The target is a DUF2281 domain-containing protein from Desulfobulbus.

Target sequence: MTSTAKPATIINYDILEDLALFLEQYDQLTHEIQQAQVQLDSSPALDPGSPGYEKREEWRTWLHIQIQSKQKAREKLVTALRDQHIQIENLPE

Starting nanobody binder, numbered sequentially along the chain: QVQLVESGGALVQPGGSLRLSCAASGFLLFLHVLSWYRQAPGKEREWVAAINLANDSTSYEDSVKGRFTISRDDARNTVYLQMNSLKPEDTAVYYCARLRRPSEPEPDYWGQGTQVTVSS

Backbone model:
Amino acid sequence: MTSTAKPATIINYDILEDLALFLEQYDQLTHEIQQAQVQLDSSPALDPGSPGYEKREEWRTWLHIQIQSKQKAREKLVTALRDQHIQIENLPE
Amino acid sequence: QVQLVESGGALVQPGGSLRLSCAASGFLLFLHVLSWYRQAPGKEREWVAAINLANDSTSYEDSVKGRFTISRDDARNTVYLQMNSLKPEDTAVYYCARLRRPSEPEPDYWGQGTQVTVSS
């Protein structure tokens, strides 16, 4: 071995598999958030008193709750990973 | 190296309480499902309780609902099983096991077990 060789970075294989599992969960939540947002954007708010106003408001409220819940779950995954002293840069929104 | 180590098994009287611990190492606990199983003498191993550590969802076998509670301590990388109102039929070796994902049919890692005996 030459004196100029850099030491190898050691990566634990079990941790690497867990990071893959983390990304799988993160991406699934991102996909679900995006799908709910598309449905929200295609279901605009109606004026009060319009036919279907109450059902539209219930649907929109449900979508907002779904998005917020999944955003919190995604943030919790990132926080849990950071608590293990692992930070992934450039995670997609 | 993935390891699961159970502790806290003891002899207790009926109606008593006991807390089991499952200490985990070698993997990122919060991504997985951790389950408790038990095996009484002469019987098959049976599922008791599980926690999905990614979302804190818990589930329990019917005979332990309301008496057993599964919880976690992330700082100690440990999952607990609080067992209250213990009955003689709860006597078993209790095992901690990991499911890599909630969709997996079987655990991929098992602890060595801890003995719980409920007897007057």

All structures and binding effects here are computed rather than measured.

Binder residue S57, in CDR2, has no lasting contact with the target. Is S57E predicted to weaken or strengthen the association? It does neither. E57 also stays clear of the target, which probably explains why the added charge matters little. The starting design remains the template, the best design so far, from which each mutant is made.

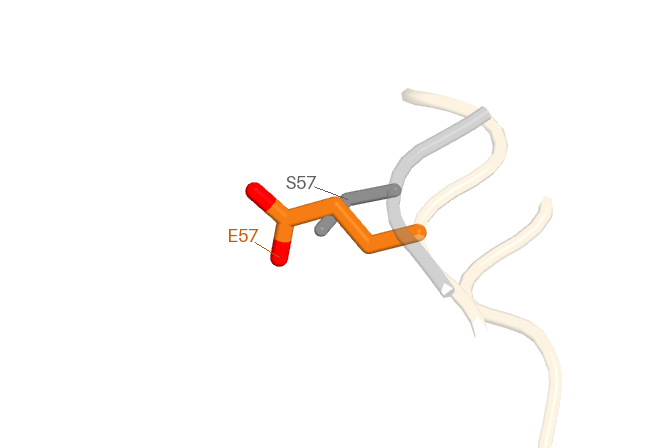
S57E, with the old side chain gray and the new one orange; target residues, blue in close-ups, are too distant to appear. Each close-up shows one of several predicted models, with close polar atoms joined by dashes; the description keeps to bonds found in a majority of the models.

Binder G26 grazes target D14, F27 grazes target I15 and D18, A54 brushes target Q25, K76 and L77, and R100 hydrogen-bonds to the target's E17 backbone. What does G26H+F27H+A54E+R100A do to predicted affinity? It lowers it. The mutant cannot be placed reliably on the target. Losing the R100 hydrogen bond may contribute, but no single mutation can be blamed.

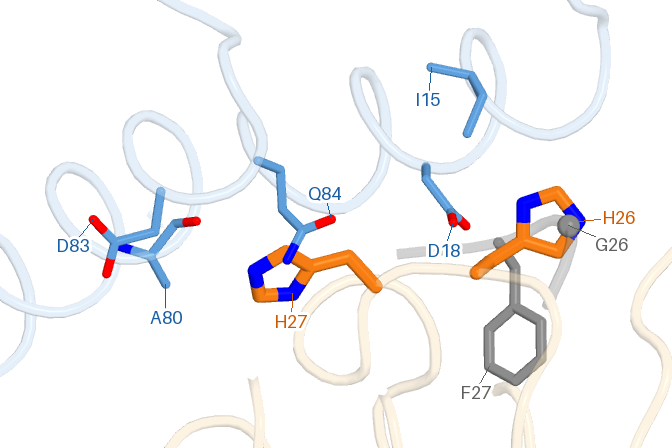
G26H and F27H, overlaid on the earlier design's pose, with target I15, D18, A80, D83 and Q84.

Binder A54 lies lightly against target Q25, K76 and L77. Does A54S improve complementarity at the interface? No, predicted binding is about the same, and the template keeps alanine. S54 brushes only target Q25, suggesting a peripheral position where either small side chain fits.

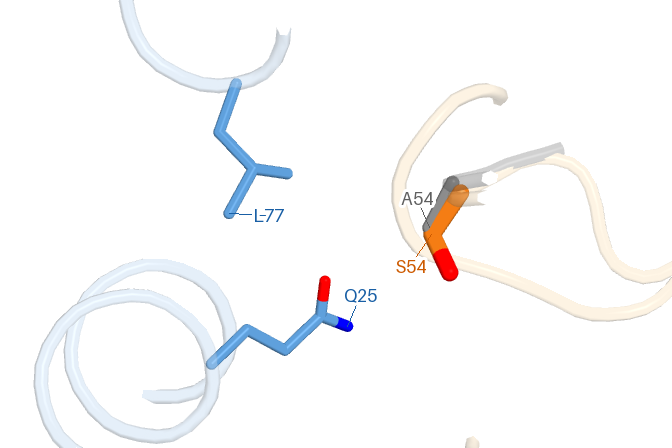
A54S beside target Q25 and L77.

Binder D56 forms a salt bridge with target K76, and binder R100 bonds to the target's E17 backbone, while binder V33 and S103 have no stable contacts. Is V33I+D56G+R100K+S103T expected to weaken or strengthen the association? It weakens it. No dependable binding arrangement emerges. Glycine cannot keep the salt bridge and may loosen CDR2, a plausible cause that this mutant does not isolate.

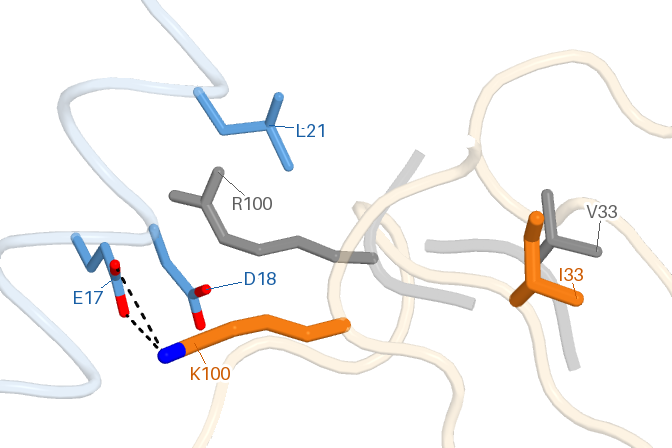
R100K and V33I with target E17, D18 and L21.

Binder R101 rests against target L21 and pairs with the charge of target E24. What does R101H do to computed affinity? It lowers it. The new contacts are uncertain, but histidine is shorter than arginine and mostly neutral, so it probably cannot both cover the leucine and form a salt bridge with the glutamate.

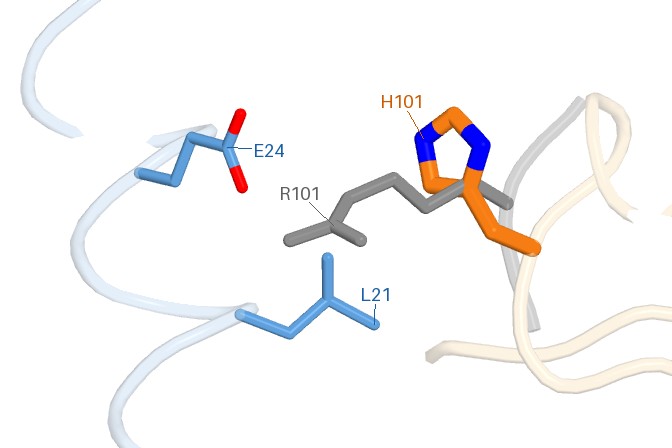
R101H near target L21 and E24.

Binder F30, in CDR1, nestles among target F22, L77, A80, L81 and Q84. Does F30Q improve the fit? No, predicted binding is far worse. The mutant has no well-defined position on the target. A polar amide is probably a poor substitute for an aromatic ring on this largely hydrophobic patch, where it would shed water and find few hydrogen-bond partners.

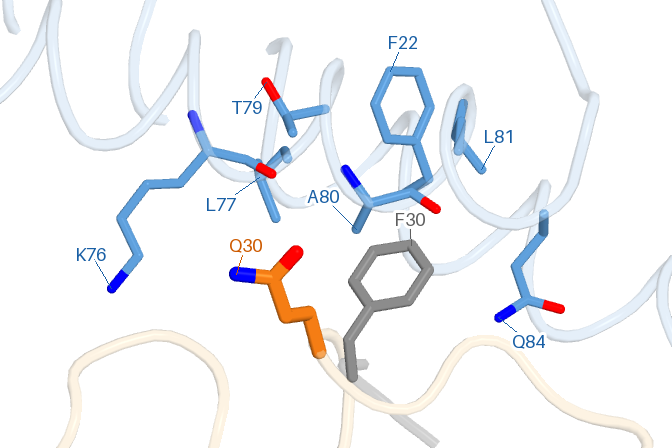
F30Q among target residues including F22, L77, A80, L81 and Q84.

Binder D56 offers its negative charge to target K76. Does D56F weaken or strengthen the modelled association? It weakens it. No trustworthy pose is found, and phenylalanine cannot form the salt bridge. Together with the earlier mutant containing D56G, this suggests that the aspartate is useful in this template.

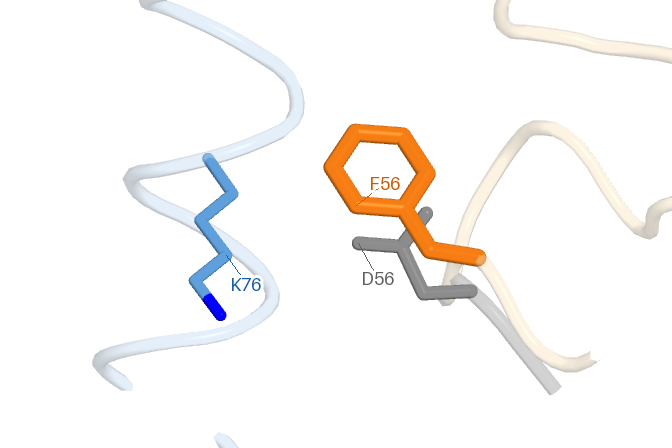
D56F beside target K76.

Binder F27 skims target I15 and D18, F30 fills the hydrophobic patch, H32 hydrogen-bonds to target D18, and R101 engages target L21 and E24. What does F27M+F30A+H32Y+R101Y do to predicted affinity? It lowers it. The complex is too uncertain to show new contacts. Removing the F30 ring and the R101 charge could account for the loss, given the single mutants at those positions, but the individual effects cannot be separated.

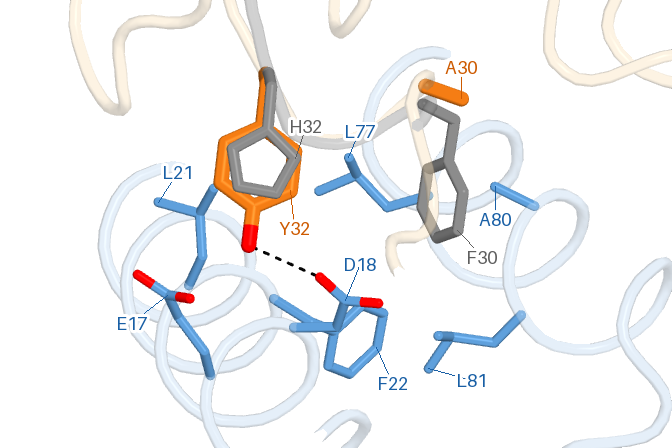
F30A and H32Y with target residues including D18, L21, F22, L77 and L81.

The ring of binder F30 meets target F22 and the helical stretch from L77 to Q84. Does F30L improve complementarity there? No, computed binding worsens greatly. The binder again lacks a reliable placement. Since leucine is also nonpolar, hydrophobicity alone seems insufficient, and the patch probably favors the size and flat shape of phenylalanine.

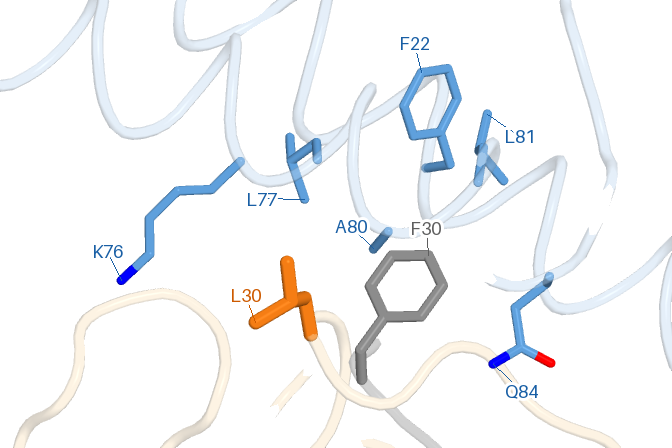
F30L facing target F22, K76, L77, A80, L81 and Q84.

Binder L28 touches target I15, D18, Q84 and I86, and binder L31 touches target D18 and F22; they also make backbone hydrogen bonds to target D18 and Q25, respectively. Binder H32 bonds to target D18, and binder R100 to the target's E17 backbone. Is L28K+L31Y+H32I+R100I predicted to weaken or strengthen the association? It weakens it sharply. No credible pose remains. Placing a charge in a partly nonpolar site and removing hydrogen-bonding side chains may both hurt, though their shares are unknown.

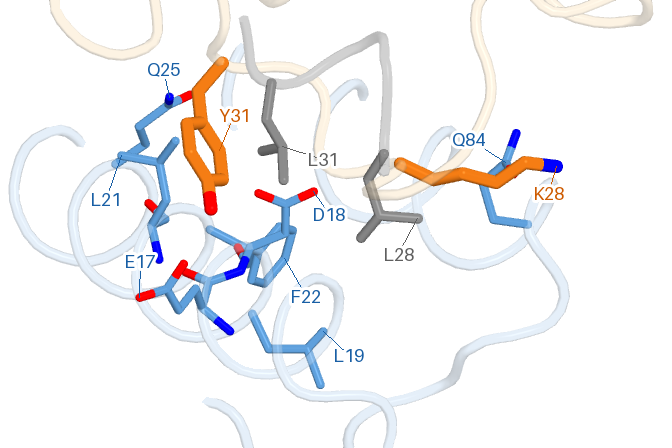
L28K and L31Y, overlaid on the earlier design's pose, with target residues including D18, L21, F22, Q25 and Q84.

In the binder's CDR1, F27 skims the target, L28 and L31 both lie against target D18, and F30 occupies the hydrophobic patch. What does F27W+L28W+F30K+L31F do to expected affinity? It lowers it greatly. The new contacts cannot be read with confidence. F30K is a likely contributor, since milder replacements there are already costly, and the bulkier rings may also crowd the loop.

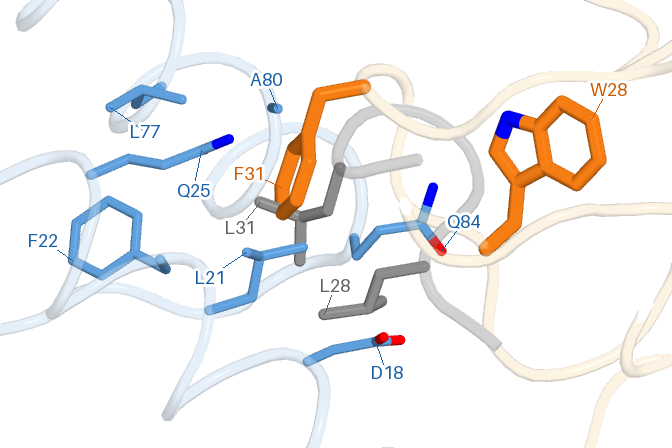
L31F and L28W with target residues including D18, F22, Q25, L77 and Q84.

Binder L53, in CDR2, makes no persistent contact with the target. Does L53M improve the interface? Yes, predicted binding improves, and this mutant becomes the template. M53 has no persistent contact either, so the contacts do not explain the gain.

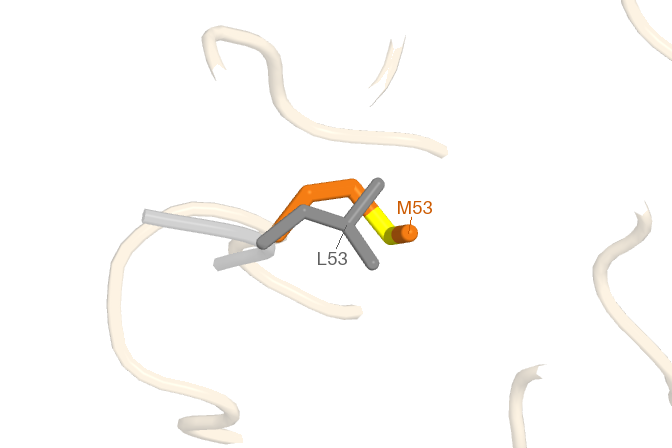
L53M, with no target residue near enough to be drawn.

In the new template, binder H32 leans on target D18 and hydrogen-bonds to it. Does H32Y weaken or strengthen the modelled association? It strengthens it, and the mutation joins L53M in the template. Y32 keeps a hydrogen bond to target D18 and reaches target L21. Binder R98 and R100 gain salt bridges with target E17, and binder R101 settles against target E24. Meanwhile, binder L28 loses target I15 and I86, and binder F30 loses target Q84.

Tyrosine's ring and hydroxyl seem to suit neighboring nonpolar and acidic residues, and may shift the binder so that CDR3 engages better. H32Y also belongs to the earlier losing mutant containing F30A, which shows how a combination can hide a useful mutation.

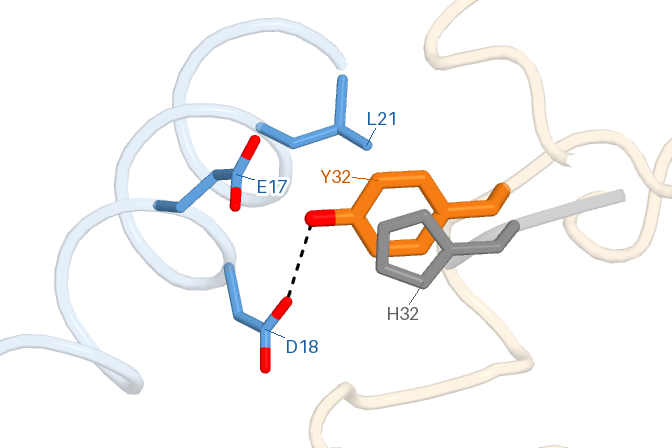
H32Y beside target E17, D18 and L21.

Binder R100 now forms a salt bridge with target E17, while binder V33, S103 and E104 have no lasting contacts. What does V33I+R100K+S103T+E104D do to predicted affinity? It raises it, and all four mutations enter the template. K100 keeps the salt bridge and also lies against target E17 and L21, while the other three residues stay off the target. A snugger lysine may explain the gain, but it is not tested alone. Three of these mutations appear in the earlier loss with D56G, which casts suspicion on that glycine, although the template and E104D also differ.

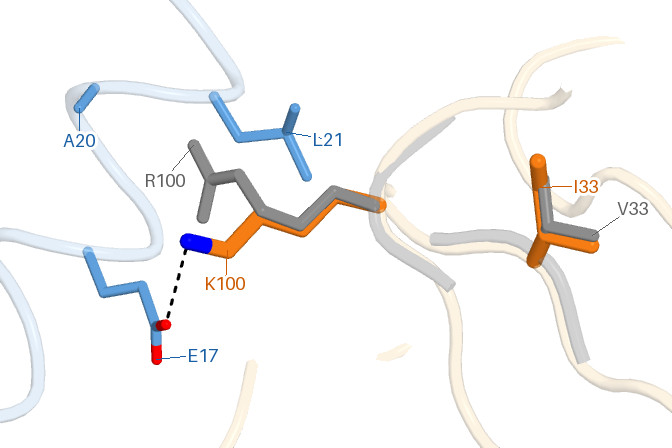
R100K and V33I with target E17, A20 and L21.

Binder K100 contacts target E17 and L21, whereas binder N52, D104 and P107 have no stable partners on the target. Does N52D+K100R+D104R+P107A improve complementarity? No, predicted binding is much worse. R100 pairs with target E24 instead of E17, and binder R101 loses its hold on E24 and hydrogen-bonds to target Q25. Binder L28 regains target I15, and the other mutated residues still make no lasting contact. The disrupted salt bridges may be responsible, but arginine at 100 pairs with E17 in the previous template, so the accompanying mutations probably matter too, perhaps by reshaping the loops.

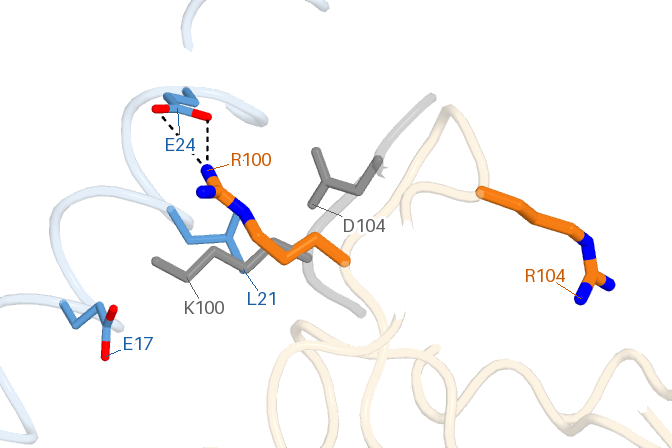
K100R and D104R with target E17, L21 and E24.

Binder Y32 hydrogen-bonds to target D18 and covers target L21. Is Y32I expected to weaken or strengthen the association? It weakens it severely. No convincing bound arrangement is found. Isoleucine is short, branched and unable to make the side-chain hydrogen bond that histidine and tyrosine both supply, so this position appears to favor a ring with a polar group.

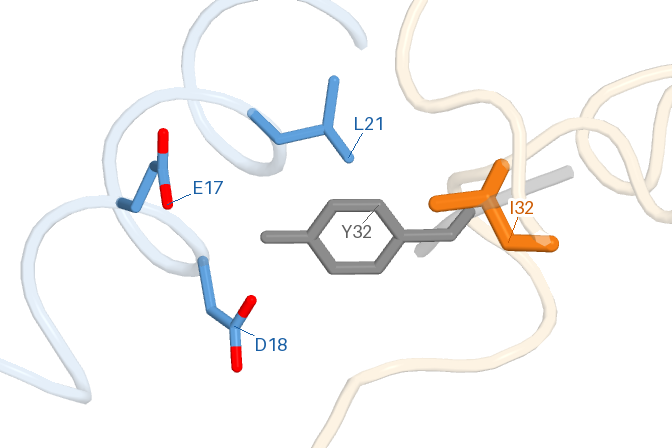
Y32I near target E17, D18 and L21.

Binder L31 sits against target D18, L21 and F22, with a backbone hydrogen bond to target Q25. What does L31F do to computed affinity? It lowers it, so the template keeps leucine. F31 retains target F22 and the bond to Q25, but trades D18 and L21 for L77, A80 and L81. Binder F30 loses target L81 and meets target K76, while binder Y32 presses against target D18. The larger ring appears to intrude on the patch held by F30 and nudge it aside.

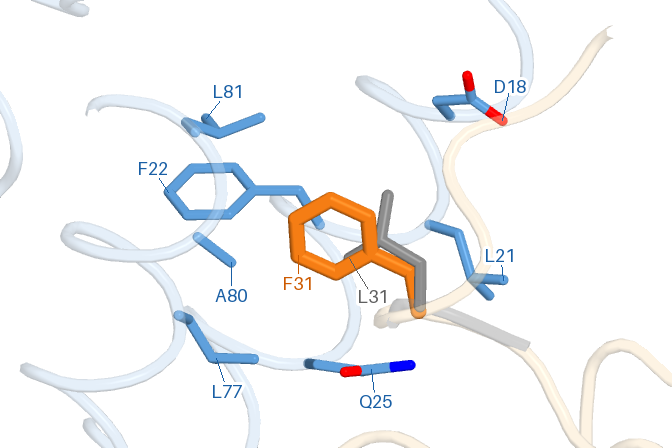
L31F among target D18, L21, F22, Q25, L77, A80 and L81.

The best design overall is H32Y+V33I+L53M+R100K+S103T+E104D. It is predicted to bind far better than the starting design, with moderate confidence in the modelled interface.

Final sequence: QVQLVESGGALVQPGGSLRLSCAASGFLLFLYILSWYRQAPGKEREWVAAINMANDSTSYEDSVKGRFTISRDDARNTVYLQMNSLKPEDTAVYYCARLKRPTDPEPDYWGQGTQVTVSS

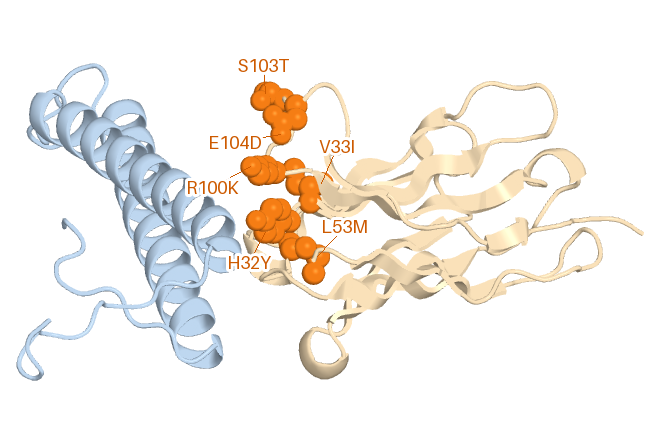
The whole final complex, with the target pale blue, the binder pale orange and side chains that differ from the start as orange spheres.

Against this mostly helical site, the predictions favor a binder that covers the nonpolar surface with CDR1 and meets the nearby acidic residues with CDR3. In CDR1, they favor phenylalanine at 30, against target L77, A80 and L81; leucine at 31, against target D18, L21 and F22; and tyrosine at 32, bonding to target D18 while covering L21. Binder L28 adds contact with target D18 and Q84, though it is never mutated alone.

In CDR3, the predictions favor long, positively charged side chains, with binder R98 and K100 pairing with target E17 and binder R101 with target E24. Binder D108 lies close to the like charge of target E17, a possible but untested liability. In CDR2, M53 is favored for reasons the contacts do not reveal, and D56 seems worth keeping, although its salt bridge is not among the final contacts.

The changes to avoid, by these predictions, are smaller or polar replacements for binder F30, a bulky ring at 31, loss of the hydrogen-bonding ring at 32, and mutations that remove or redirect the CDR3 salt bridges.